The target is a PRD domain-containing protein from Clostridium.

Target sequence: MNLKERIKILKDANQIDNSVEVSLLNIINMFWDNFNIKLTEKNGSMLITHLAVALERIKQGKCKTGIDEDIYKEIQQNEFYGKSVNALSKIADICNIDIPYNEQTFIIMHLCTLFQNNLWESD

Starting minibinder: MNRLFRMLLKIEVAILIDSGNEELLLEEAKEAAEAGAFDAFLAALSRYAERSSGEDRRRAEKIEKVVASAGNDDPVELAREVIRALRQ

Structure prediction before any mutation:
């Protein structure tokens, strides 16, 4: 399984449309171009699945309850929080949408995990 | 790190069950098996059942039953049992 195959499964299941599919592929390219991170099934499967469902939910005008506040306070202390906020901004630009605060909290948690794991794997 | 993985897995499992994406739920179980993360996958199912009991009690009860009778340390077989139970 690779991320392109994961995105196709999500699309074939009608969970995302062509627009979200293209956005996800552009997001994968953005991580390579701007962060020198090759997204794979191992490091990116949960992020890609979450983004797919969240982006489709946002397009429908639906909003989900955010992450628990005590947990998010801990995420904000993560050394990769600032880098994750920057990456989220680039994701929003690629998708040409405003991402609601509650959705941002879960995406930032995924991004912190991605950057933290990449630090350990890059050597 | 183990704590973040467990939190992310709970979120992922809930997404896949809610959307009825059986193919990706099985794939997530395969990835958990490869990672030696049976207890994390079991905990994710338990968390989903807890969250659902107030809104979808029938689905929660079916998942709780599968979790309670888990005699298999294989996340893939557990995921198959969940899928089978939810189709009923």
């Amino acid at each position: 399984m690779n991320l392109k195959e994961r995105i196709k499964i999500l699309k074939d299941a009608n969970q995302i449309d062509n627009s979200v599919e293209v956005s996800l592929l552009n997001i994968i390219n953005m991580f390579w171009d701007n962060f020198n991170i090759k997204l794979t099934e191992k490091n990116g499967s949960m992020l890609i699945t979450h983004l797919a469902v969240a982006l489709e939910r946002i397009k429908q005008g639906k909003c989900k309850t955010g992450i628990d506040e005590d947990i998010y306070k801990e995420i904000q202390q993560n050394e990769f929080y600032g880098k994750s906020v920057n990456a989220l901004s680039k994701i929003a630009d690629i998708c040409n949408i405003d991402i609601p605060y509650n959705e941002q909290t879960f995406i930032i948690m995924h991004l912190c995990t991605l950057f933290q794991n990449n630090l350990w794997e890059s050597d | 790190m183990n704590r973040l993985f467990r939190m992310l897995l709970k979120i992922e499992v809930a997404i896949l069950i809610d959307s009825g994406n059986e193919e990706l739920l099985l794939e997530e179980a395969k990835e958990a098996a490869e990672a030696g993360a049976f207890d994390a996958f079991l905990a994710a199912l338990s968390r989903y059942a807890e969250r659902s009991s107030g809104e979808d009690r029938r689905r929660a009860e079916k998942i709780e039953k599968v979790v309670a009778s888990a005699g298999n340390d294989d996340p893939v077989e557990l995921a198959r049992e969940v899928i089978r139970a939810l189709r009923q």

All structures and binding changes described here are computed predictions, not measurements.

## Mutant 1: Leu4 to Arg, Glu28 to Phe

In the starting binder, our first reference, Leu4 on helix 1 grazes target Ile75, Met109, Thr113 and Gln116, while Glu28 on helix 2 brushes target Arg6 and Met46. The mutant is dropped, with far weaker predicted binding. It finds no reliable placement on the target, so contacts cannot show which mutation is responsible.

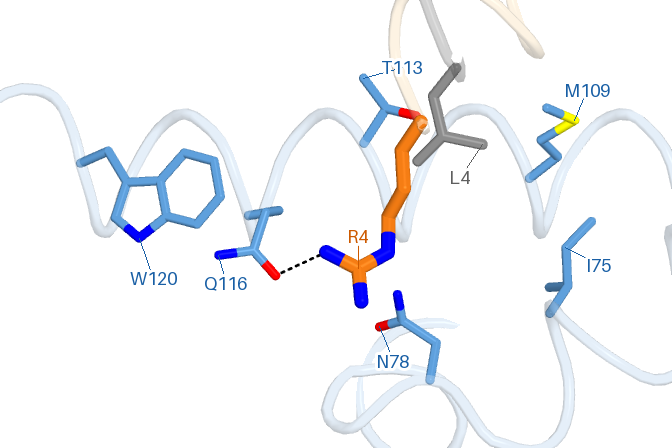
Leu4 to Arg near target Ile75, Met109 and Thr113, with the old side chain gray, the new one orange and target residues blue. In every panel, a dashed line is a polar contact in that particular model; the text follows the consensus of the predictions, so the two can differ.

## Mutant 2: Ser19 to Gly, Glu31 to Asn

Ser19 on helix 1 hydrogen-bonds to target Gln15. Glu31 on helix 2 forms a salt bridge with target Arg6 but lies near target Glu41. With both mutations in place, predicted binding is about as before, and the reference stays. Gly19 nearly loses Gln15, while Asn31 hydrogen-bonds to Glu41. Relief of charge repulsion may offset the lost bonds.

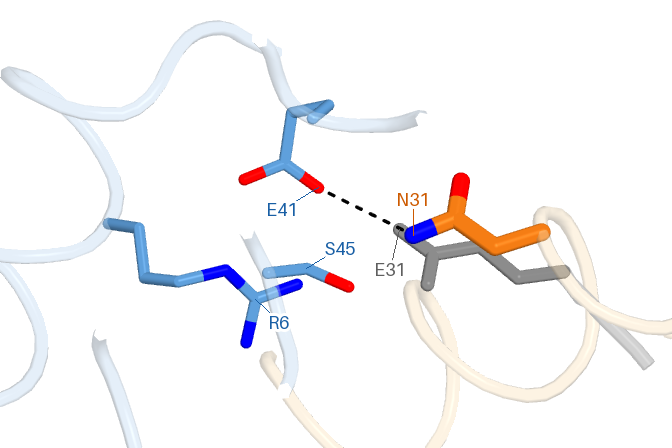
Glu31 to Asn beside target Arg6, Glu41 and Ser45.

## Mutant 3: Glu23 to Asp, Glu27 to Ser

On helix 2, Glu23 rests against target Ile9, and Glu27 against target Met1, near Glu41. In simulations, the mutant binds far less favorably than the reference. No dependable pose emerges to explain this, although shorter side chains may forfeit the packing that glutamate's methylene groups supply.

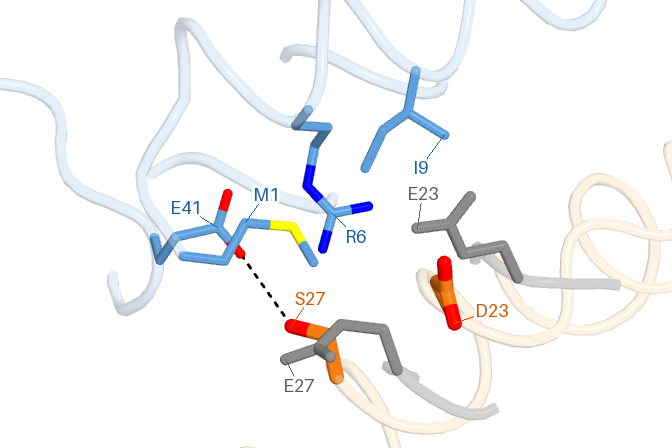
Glu23 to Asp and Glu27 to Ser near target Met1, Ile9 and Glu41.

## Mutant 4: Leu8 to Ala, Ile11 to Asp

On helix 1, Leu8 contacts target Met46, Met109, His110 and Thr113, and Ile11 leans on target Phe106. The mutant is predicted to bind far better and becomes the reference.

Asp11 retains Phe106 while adding hydrogen bonds to target His50 and His110 and a salt bridge to target Lys64. Ala8 keeps only Met46, and binder Leu4 settles onto target Cys112 and Thr113. The carboxylate probably satisfies a polar cluster that isoleucine cannot, and alanine may let the helix sit closer, but their contributions are not separated.

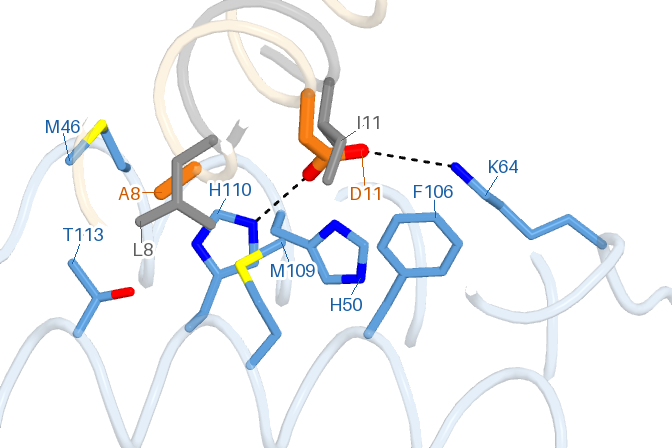
Leu8 to Ala and Ile11 to Asp among target Met46, His50, Lys64, Phe106 and His110.

## Mutant 5: Asp11 to Thr, Glu31 to Leu

Asp11 bonds to target His50, His110 and Lys64, and Glu31 pairs with target Arg6. Once both are replaced, the binder is expected to hold more loosely. Thr11 only skims its neighbors, and Leu31 lies against target Glu41. Because binder Glu28 takes over the bridge to Arg6, losing the aspartate's bonds seems the likelier cost.

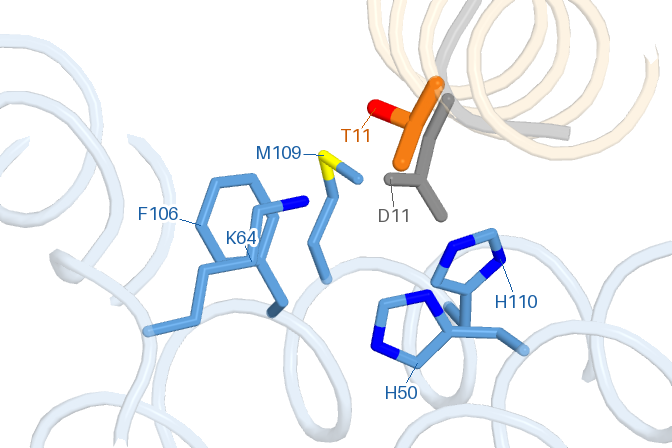
Asp11 to Thr beside target His50, Lys64 and His110.

## Mutant 6: Leu24 to Phe, Glu31 to Asp

Leu24 on helix 2 nestles among target Met1, Arg6, Ile9 and Leu10, and Glu31 bridges to the same arginine. The modelled mutant binds much less favorably than the reference. Phe24 touches the same four residues, but Asp31 has no stable partner, and binder Glu12 also loses its salt bridge to Arg6. The bulkier ring or the shorter acid may disturb this region.

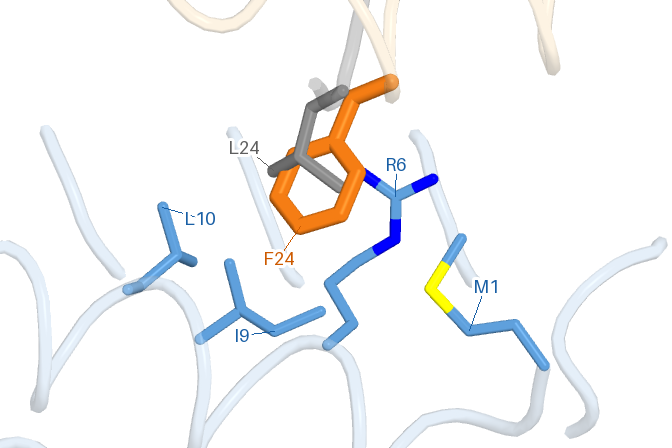
Leu24 to Phe among target Met1, Arg6, Ile9 and Leu10.

## Mutant 7: Leu4 to Gln, Asp11 to Ile

Leu4 covers target Cys112 and Thr113, its backbone hydrogen-bonding to the latter, while Asp11 engages the target's histidine pair and Lys64. This mutant is discarded, with far worse predicted binding. Gln4 makes only glancing contacts. Ile11 meets target Phe106 and His110 but cannot supply polar bonds, so both sites probably suffer.

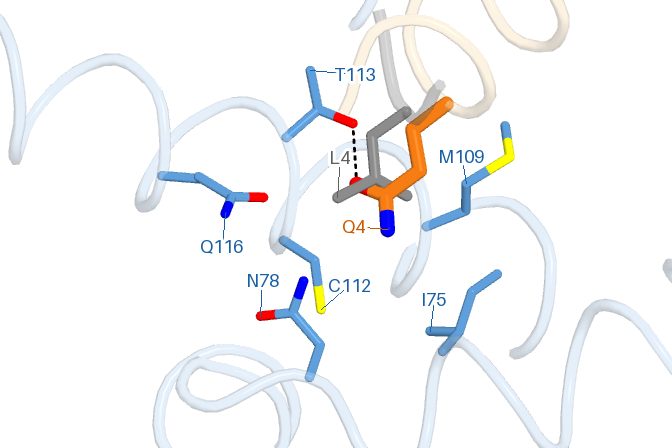
Leu4 to Gln near target Met109, Cys112 and Thr113.

## Mutant 8: Leu4 to Ser, Leu24 to Val

Leu4 sits on target Cys112 and Thr113, and Leu24 on the target patch around Ile9. With both shortened, the binder is predicted to attach much more loosely. Ser4 adds a hydrogen bond to Thr113 but gives up the packing, and Val24 reaches only target Met1 and Ile9. The new bond apparently cannot repay the lost nonpolar contact.

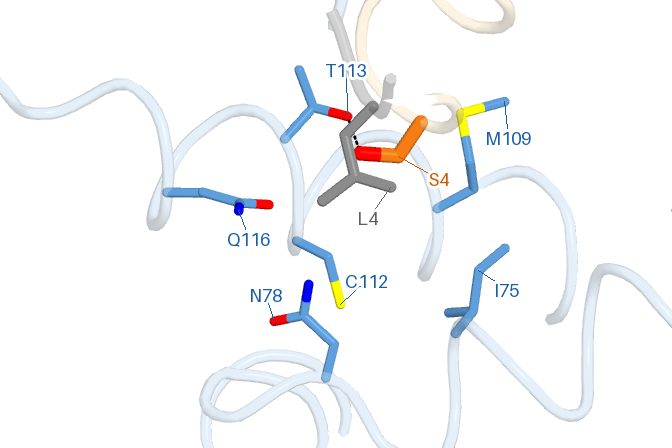
Leu4 to Ser near target Cys112, Thr113 and Gln116.

## Mutant 9: Leu4 to Phe, Leu24 to Ala

Here the leucine on target Cys112 and Thr113 grows, while the one against target Ile9 and Leu10 shrinks. Simulated binding is far less favorable than for the reference. The mutant has no trustworthy pose, so the cause is uncertain, though alanine plausibly leaves its hydrophobic patch uncovered.

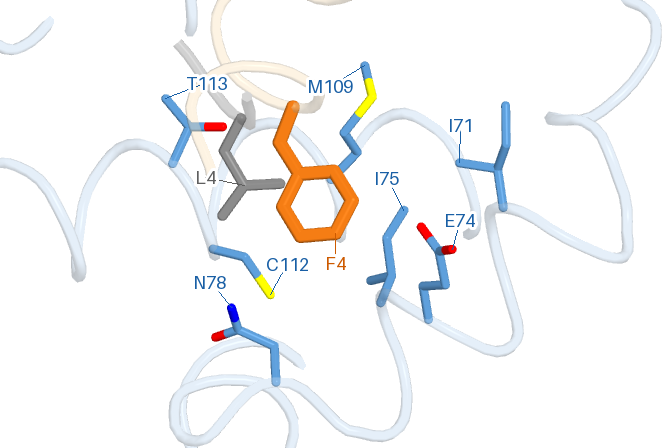
Leu4 to Phe near target Ile75, Cys112 and Thr113.

## Mutant 10: Glu12 to Tyr, Ser19 to Ile

Glu12 on helix 1 forms a salt bridge with target Arg6, touches target Met46 and Thr49, and hydrogen-bonds to that threonine. Ser19 bonds to target Gln15. The mutant is kept as the new reference, with better predicted binding.

Tyr12 hydrogen-bonds to Arg6 and still lies against Met46 and Thr49, while Ile19 spans target Gln15 and Val53. Greater nonpolar burial from either or both may outweigh the lost polar bonds, which include binder Glu31's bridge to Arg6.

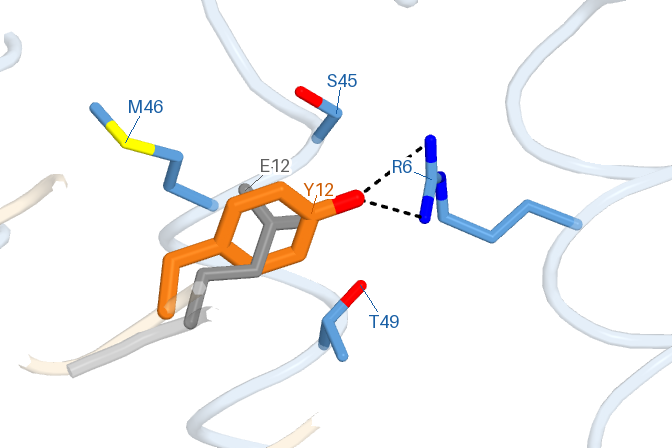
Glu12 to Tyr beside target Arg6, Met46 and Thr49.

## Mutant 11: Asp11 to Ile, Tyr12 to Glu

Asp11 holds target His50, His110 and Lys64, and Tyr12 bonds to target Arg6. Once both revert to their starting identities, predicted binding loosens. Ile11 contacts target Phe106 and Met109, and Glu12 now hydrogen-bonds to both histidines. This substitute carboxylate may soften the loss, but it does not pair with Lys64.

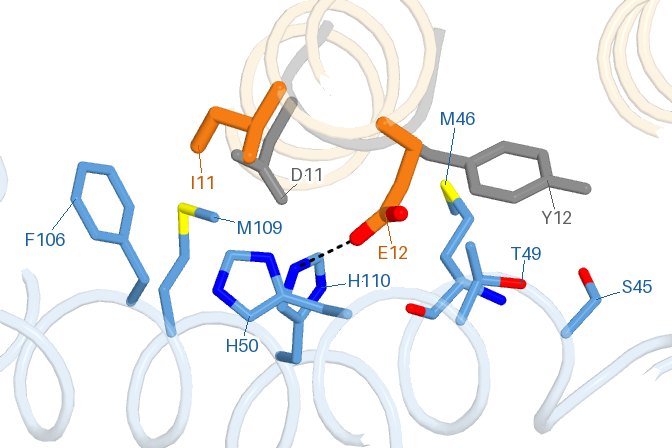
Asp11 to Ile and Tyr12 to Glu among target Met46, His50, Phe106 and His110.

## Mutant 12: Asn2 to His, Leu24 to Ile

Asn2, in the binder's opening loop, brushes target Gln116 and Asn117, while Leu24 contacts target Met1, Arg6, Ile9 and Leu10. In simulations, the mutant binds far less favorably than the reference. His2 makes no lasting contact, and Ile24 loses Met1. Since Asn2 is peripheral, leucine's exact shape probably matters, although the contact changes look small for so large an effect.

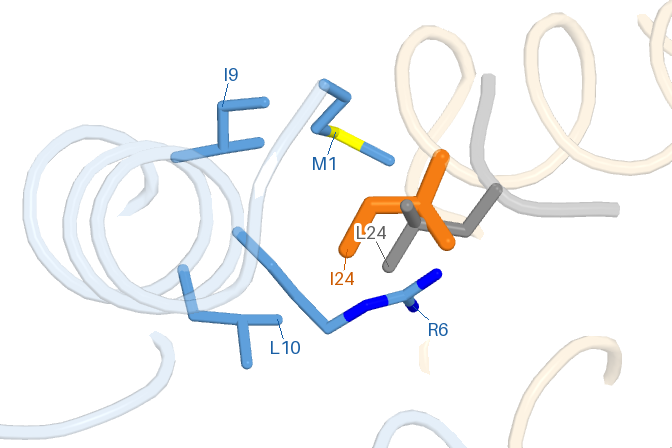
Leu24 to Ile among target Met1, Arg6, Ile9 and Leu10.

## Mutant 13: Ala8 to Trp, Leu24 to Phe

Ala8 now fits against target Met46 and Thr113, and Leu24 occupies the target's Ile9 patch. The mutant is rejected, its computed binding far worse. Phe24 keeps leucine's partners, and Trp8 adds contacts, including a hydrogen bond to target His110. However, binder Leu4 leaves target Cys112 and Thr113, suggesting that the extra bulk displaces helix 1.

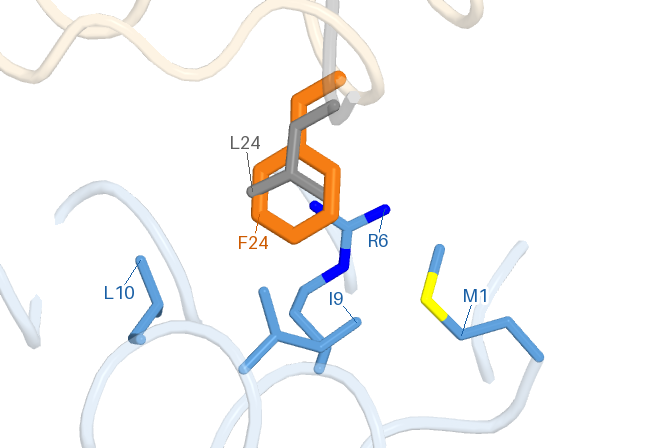
Leu24 to Phe against target Met1, Arg6, Ile9 and Leu10.

## Mutant 14: Tyr12 to Val, Ile63 to Val

Tyr12 reaches target Arg6, Met46 and Thr49, whereas Ile63 on helix 4 has no stable target contact. With both valines installed, the binder is expected to hold far more loosely. Val12 retains Met46 and Thr49 but cannot bond to Arg6, and Val63 remains unengaged. Losing tyrosine's reach is the likelier cause, though an effect on the binder's fold is possible.

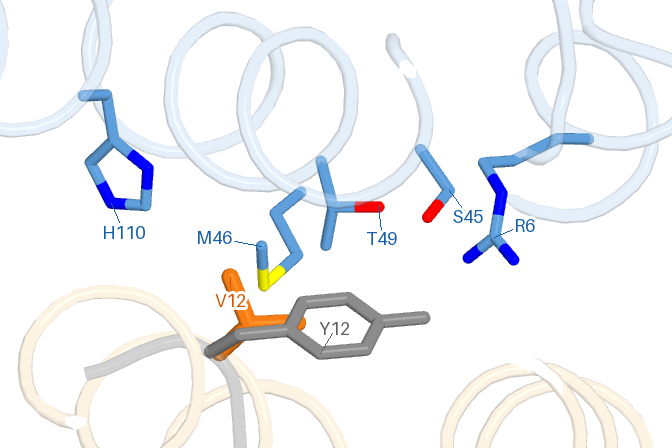
Tyr12 to Val beside target Arg6, Met46 and Thr49.

## Mutant 15: Asn2 to Met, Asp11 to Ser

Asn2 grazes target Gln116 and Asn117, and Asp11 links target His50, His110 and Lys64. Modelled binding is much less favorable than for the reference. Met2 finds no partner, and Ser11 keeps only target Phe106. Serine is polar, but seems too short, and lacks the charge, to serve this cluster.

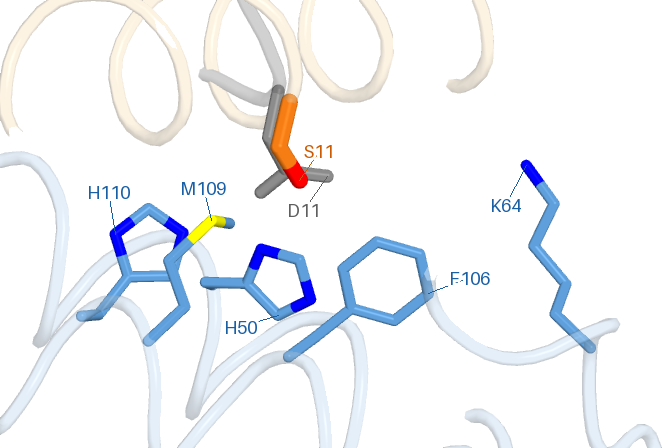
Asp11 to Ser beside target His50, Lys64, Phe106 and His110.

## Mutant 16: Leu4 to Glu, Ile15 to His

Leu4 rests on target Cys112 and Thr113, and Ile15, farther along helix 1, on target His50 and Val53. The mutant is dropped, with far poorer predicted binding. Glu4 hydrogen-bonds to target Asn78 and His15 to target Arg57, but packing against Cys112, Thr113 and His50 disappears. Hydrogen bonds again appear a poor exchange for these aliphatic contacts.

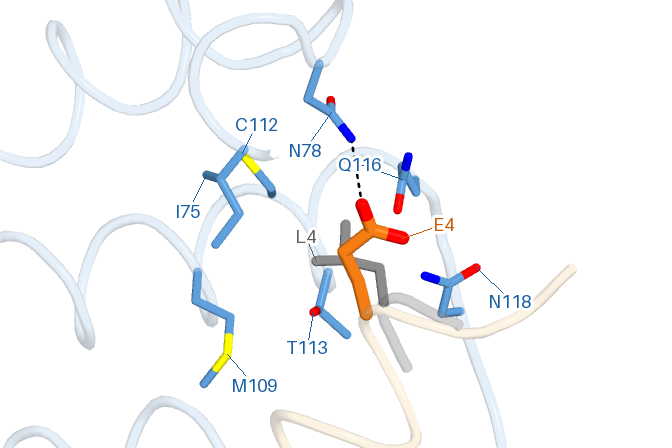
Leu4 to Glu near target Asn78, Cys112 and Thr113.

## Mutant 17: Leu4 to His, Leu24 to Gln

Leu4 covers target Cys112 and Thr113, and Leu24 the target's Ile9 patch. Once both turn polar, predicted binding is much looser. His4 moves to target Ile75 and Asn78, Gln24 scarcely reaches the target, and the binder shifts, breaking its Tyr12 bond to target Arg6. The leucines probably help hold the helices in register.

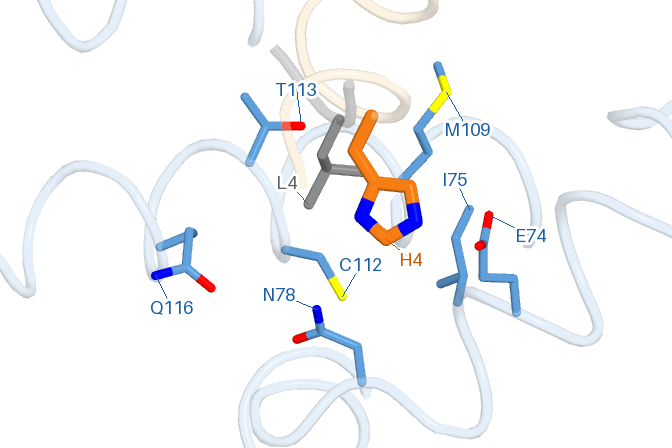
Leu4 to His near target Ile75, Asn78 and Cys112.

## What the target asks of a binder

The best design is mutant 10, which carries Leu8 to Ala, Ile11 to Asp, Glu12 to Tyr and Ser19 to Ile. It is predicted to bind far better than the start, with a confidently modelled interface.

Final sequence: MNRLFRMALKDYVAILIDIGNEELLLEEAKEAAEAGAFDAFLAALSRYAERSSGEDRRRAEKIEKVVASAGNDDPVELAREVIRALRQ

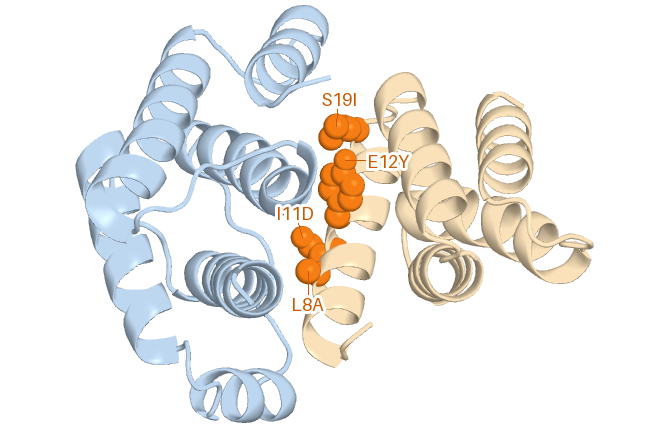
The final complex, with the target pale blue, the binder pale orange and side chains that differ from the start as orange spheres.

The predictions favor a charged anchor flanked by well-fitted hydrophobic contacts. Binder position 11 calls for aspartate, facing target His50, His110 and Lys64. Beside it, they favor a small alanine at 8 and a tyrosine at 12, long enough to lie across target Met46 and Thr49 and bond to Arg6. Isoleucines at 15 and 19 cover target Val53.

Leucine is preferred at 4, against target Cys112 and Thr113, and at 24, against target Met1, Arg6, Ile9 and Leu10. Every mutant altering either leucine is predicted to bind far worse. Because all mutations come in pairs, these individual preferences remain inferences. Together they argue against neutralizing position 11, crowding 8 or 24, shortening the glutamates at 23 and 27 together, or trading the packing at 4 and 15 for hydrogen bonds.